Target, an anticodon-binding domain-containing protein from Pseudomonadota (possibly a single domain of it): MMLHRAVLGSLERFIGILIEQYAGAFPVWLTPVQAVVVTITEDANGAAQSVVEKLRQQGLRAELDARNETLSYKVREHSLQKIPYVLVVGRKEAADGTVTVRKLGTDAQQTVPVDEFVERLVDEGRLP

Starting binder, a 64-residue minibinder: HNERRLRILAVETMRAAIALYYQIAKMKRSGGSSRAEIREFMRLYRAFKEALARLMRFIEEQAQ

Predicted structure:
Amino acid sequence: MMLHRAVLGSLERFIGILIEQYAGAFPVWLTPVQAVVVTITEDANGAAQSVVEKLRQQGLRAELDARNETLSYKVREHSLQKIPYVLVVGRKEAADGTVTVRKLGTDAQQTVPVDEFVERLVDEGRLP
Amino acid sequence: HNERRLRILAVETMRAAIALYYQIAKMKRSGGSSRAEIREFMRLYRAFKEALARLMRFIEEQAQ
Repeated sequence: MMLHRAVLGSLERFIGILIEQYAGAFPVWLTPVQAVVVTITEDANGAAQSVVEKLRQQGLRAELDARNETLSYKVREHSLQKIPYVLVVGRKEAADGTVTVRKLGTDAQQTVPVDEFVERLVDEGRLP
Repeated sequence: HNERRLRILAVETMRAAIALYYQIAKMKRSGGSSRAEIREFMRLYRAFKEALARLMRFIEEQAQ
């Protein structure tokens, strides 16, 4: 199907109004993808997929990024997509049952147990 | 109860619109429209249209 220019323009303006209302920072309950789990190495893929499944089982919108790219490239790409949480899973996190959490708009990182983060995100993602 | 369902449908429609916006912004940053980017845009556009249709159908049913 060919994209019509007028349709794209109308959609862009409607979305722009929504962005202005939220100042470009959407609450977690409104975002299309709430968290992306990013792997450092392939041997963490199983643990990372398990984290995504745990989040999805709670009704959260989570994705996996196990692409063969650098960690910094993956983090930057998801930050540009305004994903509120990037969860890093490397060998240490997989072994320890943890995730290293990066929240959009902060420099801080925190390593926490998977189930603790899941509970936190469930709470934050609840519809008002 | 109908108010909660209306809110859920509205939020789903808004999420789909936001996802579509992010895809458009991504395509603008890349400077091109690869087959993969066009395919993802079309998937998101269909999802938005479907969400909007569900919302509008619910609204019409409540007006009866």

The site was largely hydrophobic. Along the binder's first helix, V11, M14, I18, Y21 and Y22 covered a surface that included target I15, I19, F26, W29, L30, P32 and L127, while charged side chains reached the target's backbone and its E12 and E77. The second helix lay against target V7, L8 and L11. All structures and binding effects here are computed, and only experiments could confirm them. Each variant was built on the incumbent, the best design up to that point, and compared with it.

## Variant 1: L52E

L52, in the binder's second helix, had no consistent contact with the target. Replacing it with glutamate was expected to help, and the variant became the incumbent. E52 found no regular partner either, but binder M14 gained contact with target F14, and binder A17 with target I15. The binder may have settled differently, though the local contacts did not explain the gain.

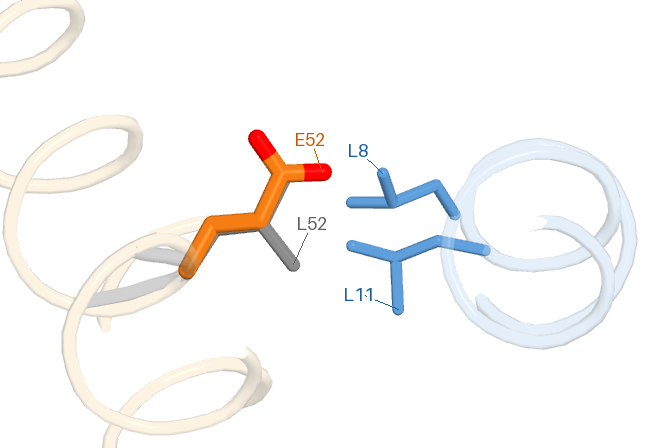
L52E near target L8 and L11, with the old binder laid onto the new pose, the old side chain in gray, the new in orange and target residues in blue. Dashes in these pictures mark polar contacts in a single prediction; only those that persist from model to model count as bonds in the text.

## Variant 2: M14D

M14, in the binder's first helix, rested against target F14, I15 and L30. With aspartate there, predicted affinity was lower, and the complex could not be modelled reliably. A short, charged side chain would probably lose its surrounding water here without finding a polar partner.

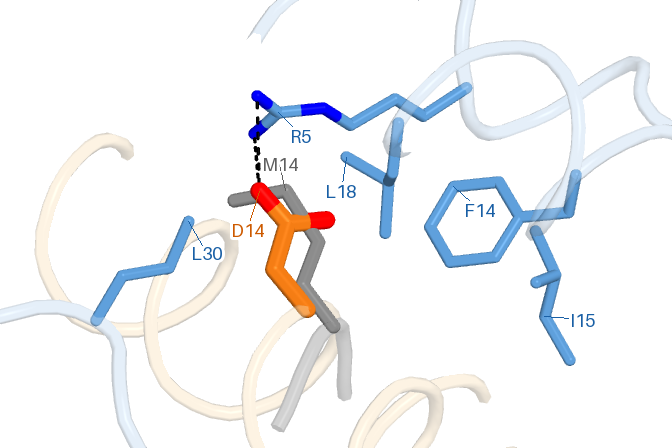
M14D with target R5, F14, I15, L18 and L30.

## Variant 3: F48V and E52A

In the second helix, binder F48 touched target L11, while E52 had no regular partner. Together, the substitutions were expected to hurt. Neither V48 nor A52 held a contact, and binder Y22 lost touch with target P32. Valine may have been too short to reach L11, but the loss of the glutamate could also have mattered.

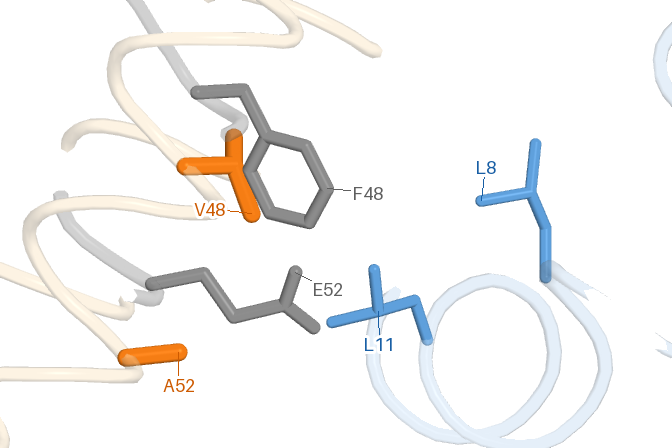
F48V and E52A with target L8 and L11.

## Variant 4: R15E

Binder R15, in the first helix, hydrogen-bonded to the backbone of target W29 and lay against target L30 and R61, close to the latter's positive charge. Reversing the binder's charge here was predicted to be very harmful, and no dependable binding pose emerged. Glutamate might seem a natural partner for R61, but it cannot donate a hydrogen bond to a backbone carbonyl. That bond and arginine's long reach probably outweighed any repulsion.

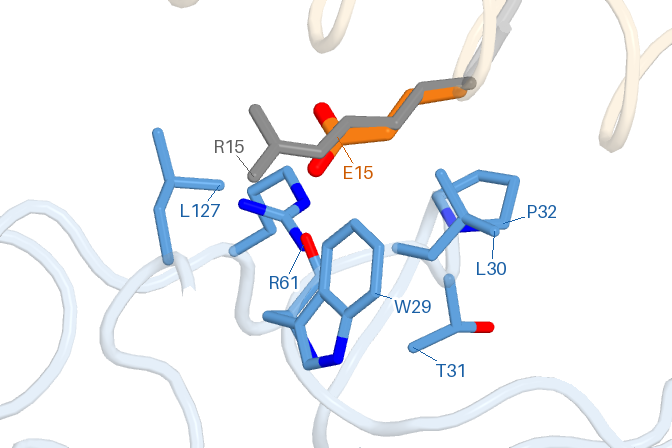
R15E laid onto the earlier design's pose, with target W29, L30, P32 and R61.

## Variant 5: Y22F and I59M

Binder Y22, in the first helix, hydrogen-bonded to the backbone of target G24 and touched F26, P32 and K82. In the second helix, I59 met target H4. Predicted affinity stayed about the same, so the incumbent remained. F22 kept the ring's contacts without the hydrogen bond, and M59 met target V7 instead. The hydroxyl seemed dispensable, unless the two effects cancelled.

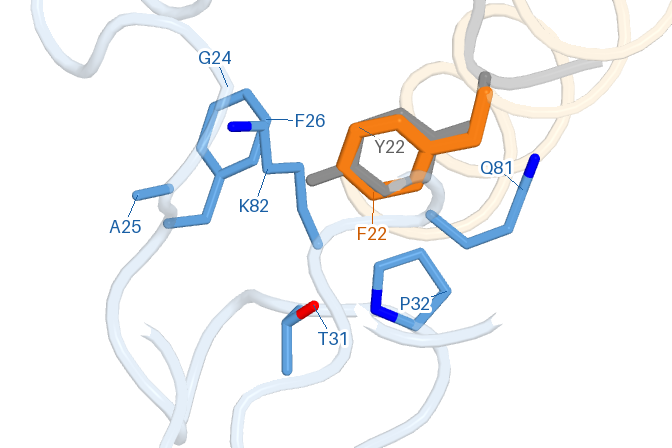
Y22F with target G24, F26, P32, Q81 and K82.

## Variant 6: E60R

E60, near the end of the binder's second helix, had no lasting target contact. Arginine there was predicted to be harmless but no improvement, and was not kept. R60 also stayed clear of the target, which probably explains why charge mattered so little.

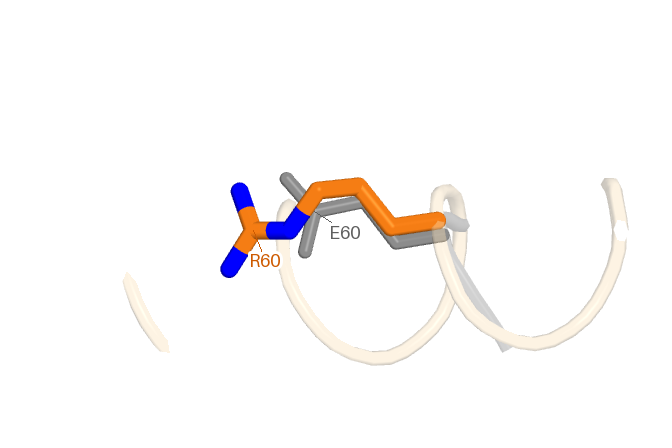
E60R, with the old binder laid onto the new pose and no target residue close enough to be drawn.

## Variant 7: E60Y

The same unengaged glutamate was next replaced by tyrosine. This was expected to make little difference, and the incumbent stood. Y60 formed no stable contact, and binder M56 lost its contact with target L8. Position 60 appeared to lie outside the working interface.

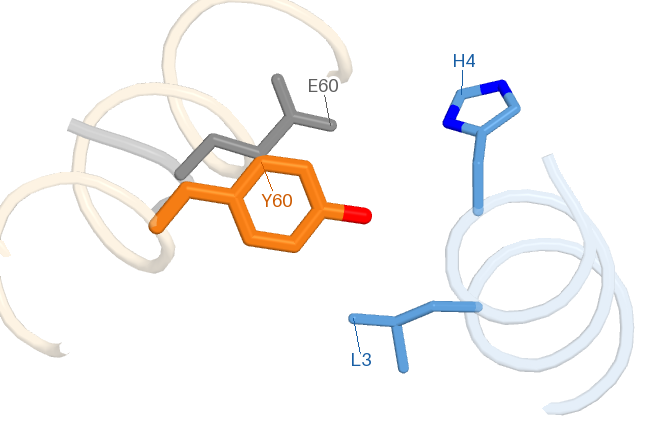
E60Y with target L3 and H4.

## Variant 8: R15N

Asparagine replaced the binder arginine that bonded to the target's W29 backbone and leaned on L30 and R61. Predicted affinity was much lower, and the binder's placement became uncertain. Asparagine can donate hydrogen bonds and has no charge to repel R61, but it was probably too short to stand in for arginine.

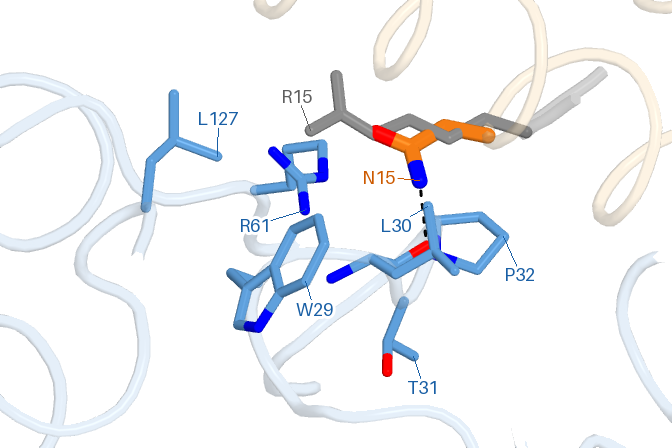
R15N with target W29, L30, P32 and R61.

## Variant 9: R7E and Y22A

Binder R7, early in the first helix, only grazed target P128 in the incumbent, while Y22 engaged target G24, F26, P32 and K82. The pair was predicted to be harmful and gave no trustworthy pose. Alanine would remove most of the packing at position 22, and glutamate might be repelled by the chain-end carboxylate of P128. Either could have been responsible.

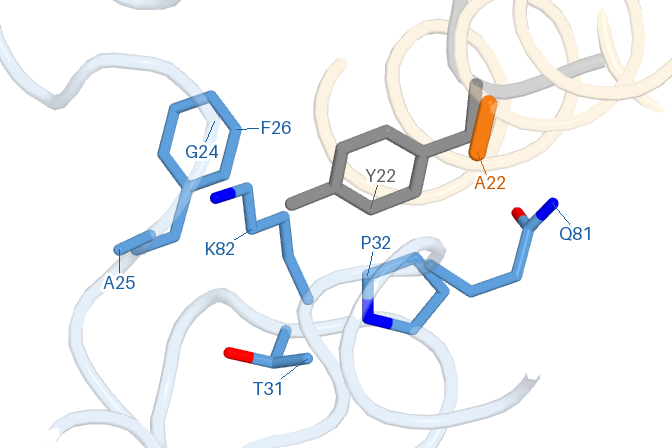
Y22A with target G24, F26, P32, Q81 and K82.

## Variant 10: I8D and R15Y

In the first helix, binder I8 brushed target L127, and R15 held its place against target W29, L30 and R61. These substitutions were expected to hurt badly, and the binding arrangement was left unresolved. Tyrosine's rigid ring probably could not reproduce arginine's geometry, in keeping with the earlier replacements, although a charge beside L127 may have contributed.

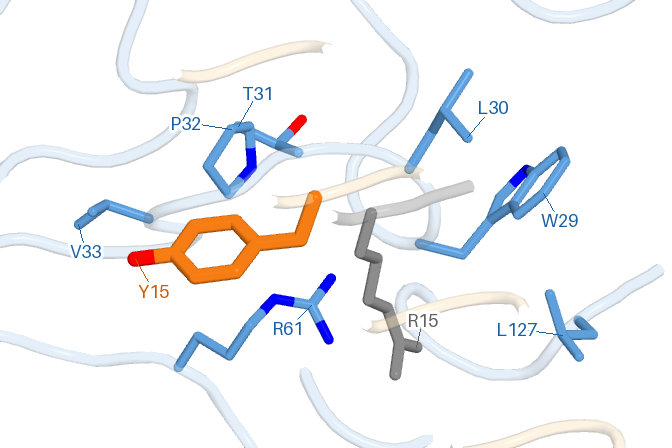
R15Y with target W29, L30, P32, R61 and L127.

## Variant 11: Y22L

Leucine alone replaced binder Y22, which bonded to the target's G24 backbone and touched F26, P32 and K82. Predicted affinity was much higher, making this the new incumbent. Of those partners, L22 kept only K82. Binder R29 gained a hydrogen bond to target Q81, while binder M14 and M56 lost contact with target F14 and L8, respectively. A compact hydrophobic side chain may have let the helix seat better than a ring did, even while touching less.

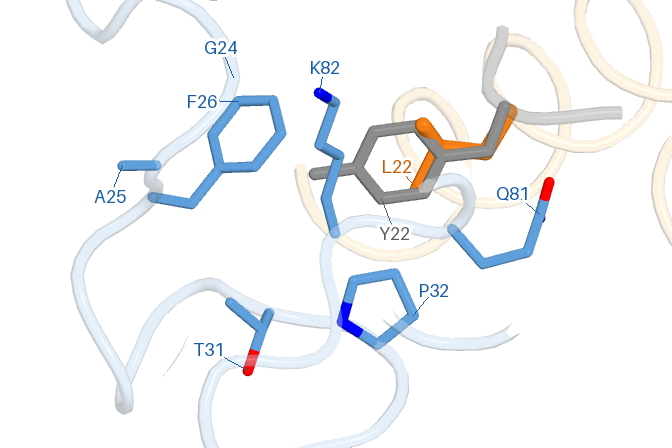
Y22L with target G24, F26, P32, Q81 and K82.

## Variant 12: A17L and L22F

Both substitutions enlarged first-helix residues: binder A17, which touched target I15, and L22, which touched target K82. The combination was predicted to be very harmful. L17 still met I15, F22 reached F26, P32 and K82, and binder M14 added target L11, F14 and I15. However, the bond from binder R29 to target Q81 disappeared. Restoring a ring may have undone leucine's benefit, though A17L could have shared the blame.

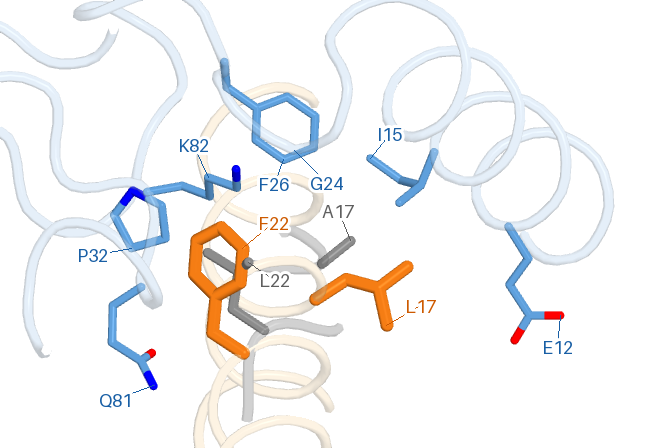
A17L and L22F with target I15, F26, P32, Q81 and K82.

## Variant 13: I18V and L22F

Binder I18 sat mid-helix against target F26, L30 and P32, a turn from L22 and its contact with target K82. With valine and phenylalanine in their places, predicted affinity fell sharply and the pose was unreliable. Valine might have left a gap, but with F22 also present its own cost remained unknown.

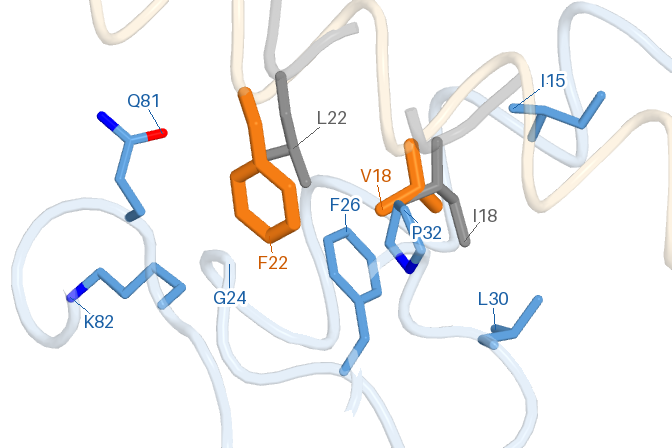
I18V and L22F with target F26, L30, P32 and K82.

## Variant 14: I8V

Binder I8 made only glancing contact with target L127. Trimming it to valine was predicted to be neutral, and the incumbent was retained. V8 had no persistent partner, while binder M56 picked up target H4. The contact with L127 was probably worth little.

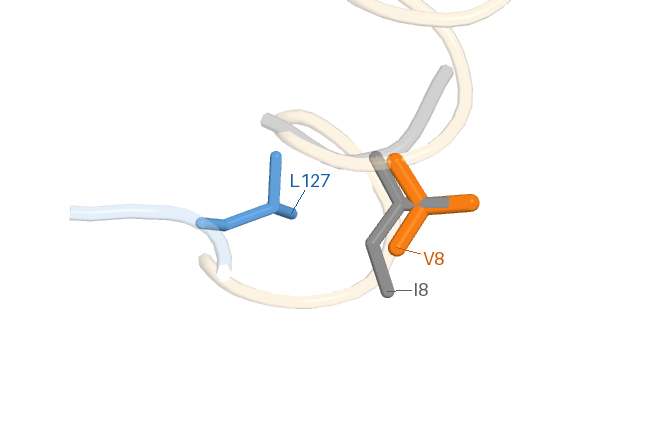
I8V with target L127.

## Variant 15: I18F

This substitution enlarged binder I18, nestled among target F26, L30 and P32. It was expected to hurt considerably. F18 kept those partners and added target I19, and binder M56 regained target L8. The added contacts did not explain the loss; the ring may have crowded a space better shaped for isoleucine.

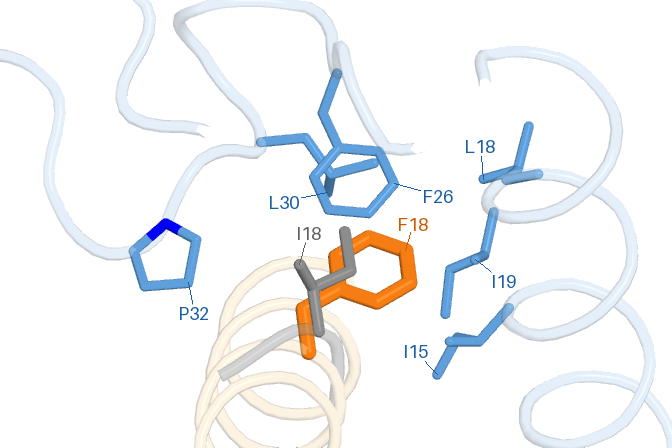
I18F with target I19, F26, L30 and P32.

## Variant 16: M14H

In this incumbent, binder M14 lay against target L30. Histidine brought a much lower predicted affinity and no well-defined complex. As with aspartate, a polar group probably suited this oily patch poorly, and the ring lacked methionine's flexibility.

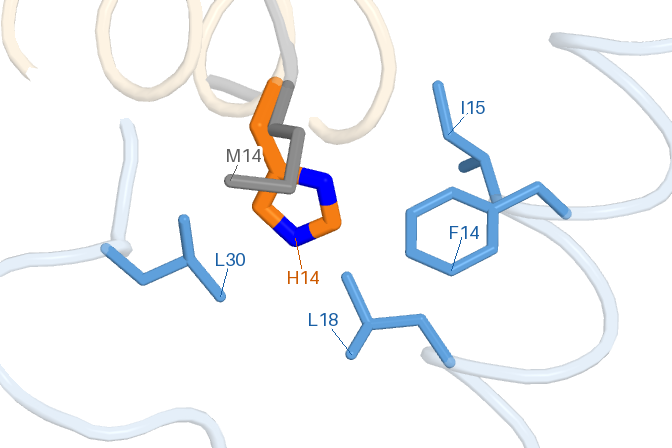
M14H laid onto the earlier design's pose, with target F14, I15, L18 and L30.

## Variant 17: A17I and E52R

Binder A17 touched target I15, and E52 now skimmed target L8 and L11. The pair was predicted to be harmless, without enough benefit to be kept. I17 spread across target L11, F14 and I15, whereas R52 had no steady partner. Either both substitutions were tolerated or their effects offset each other.

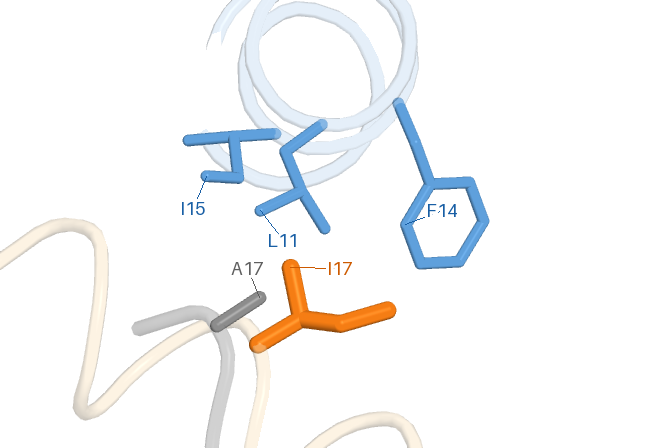
A17I with target L11, F14 and I15.

## Variant 18: R7F and F41K

Binder R7 hydrogen-bonded to the backbone of target P128, while F41, in the second helix, no longer had a regular target contact. Together, the substitutions were predicted to be helpful, and both were carried forward. F7 nestled against target W29, L127 and P128, binder R4 took over the bond to the P128 backbone, and K41 remained unengaged. The new aromatic packing was a plausible cause, but neither substitution was tested alone.

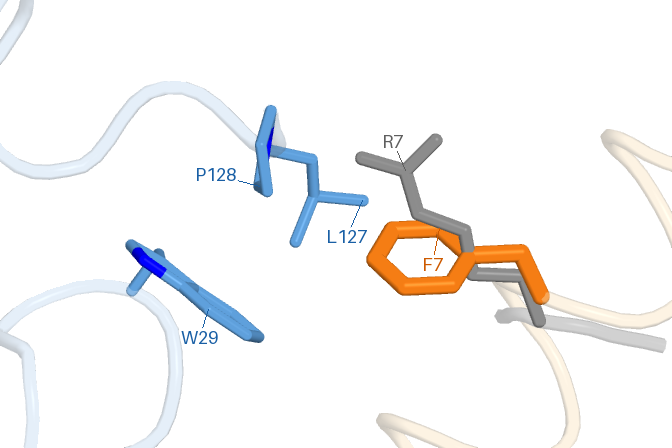
R7F with target W29, L127 and P128.

## What the predictions favored

The best design combined R7F, Y22L, F41K and L52E. Its interface was modelled with confidence, and its predicted affinity was much higher than that of the starting binder.

Final binder: HNERRLFILAVETMRAAIALYLQIAKMKRSGGSSRAEIREKMRLYRAFKEAEARLMRFIEEQAQ

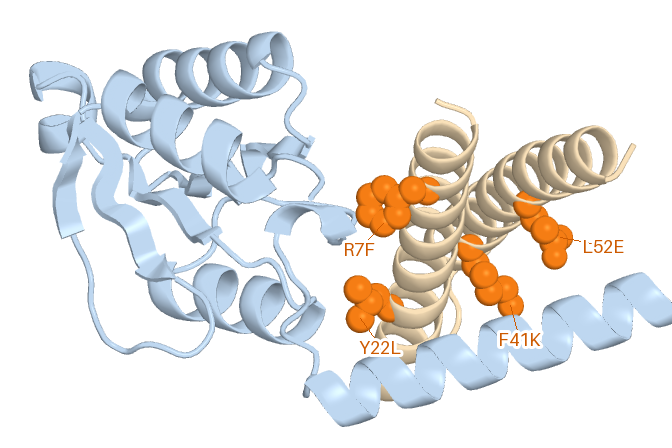
The final complex, with the target in pale blue, the binder in pale orange and side chains that differ from the start as orange spheres.

The predictions favored a first helix with well-fitted hydrophobic side chains: flexible M14 against target I15 and L30, branched I18 against target F26, L30 and P32, and compact L22 near target Q81 and K82. Binder V11 and F7 covered target W29 and L127, although V11 was never varied and F7 arrived with K41. Binder R15, long enough to bond to the target's W29 backbone, was preferred to every replacement tried, despite nearby target R61. Binder R4 and R29 added hydrogen bonds to target P128 and Q81.

The second helix seemed less demanding. Position 60 tolerated varied chemistry, and glutamate was favored over leucine at 52 for unclear reasons. The predictions argued against polar residues at binder position 14, replacing R15, and aromatic rings at 18 or 22, even where a ring touched more of the target.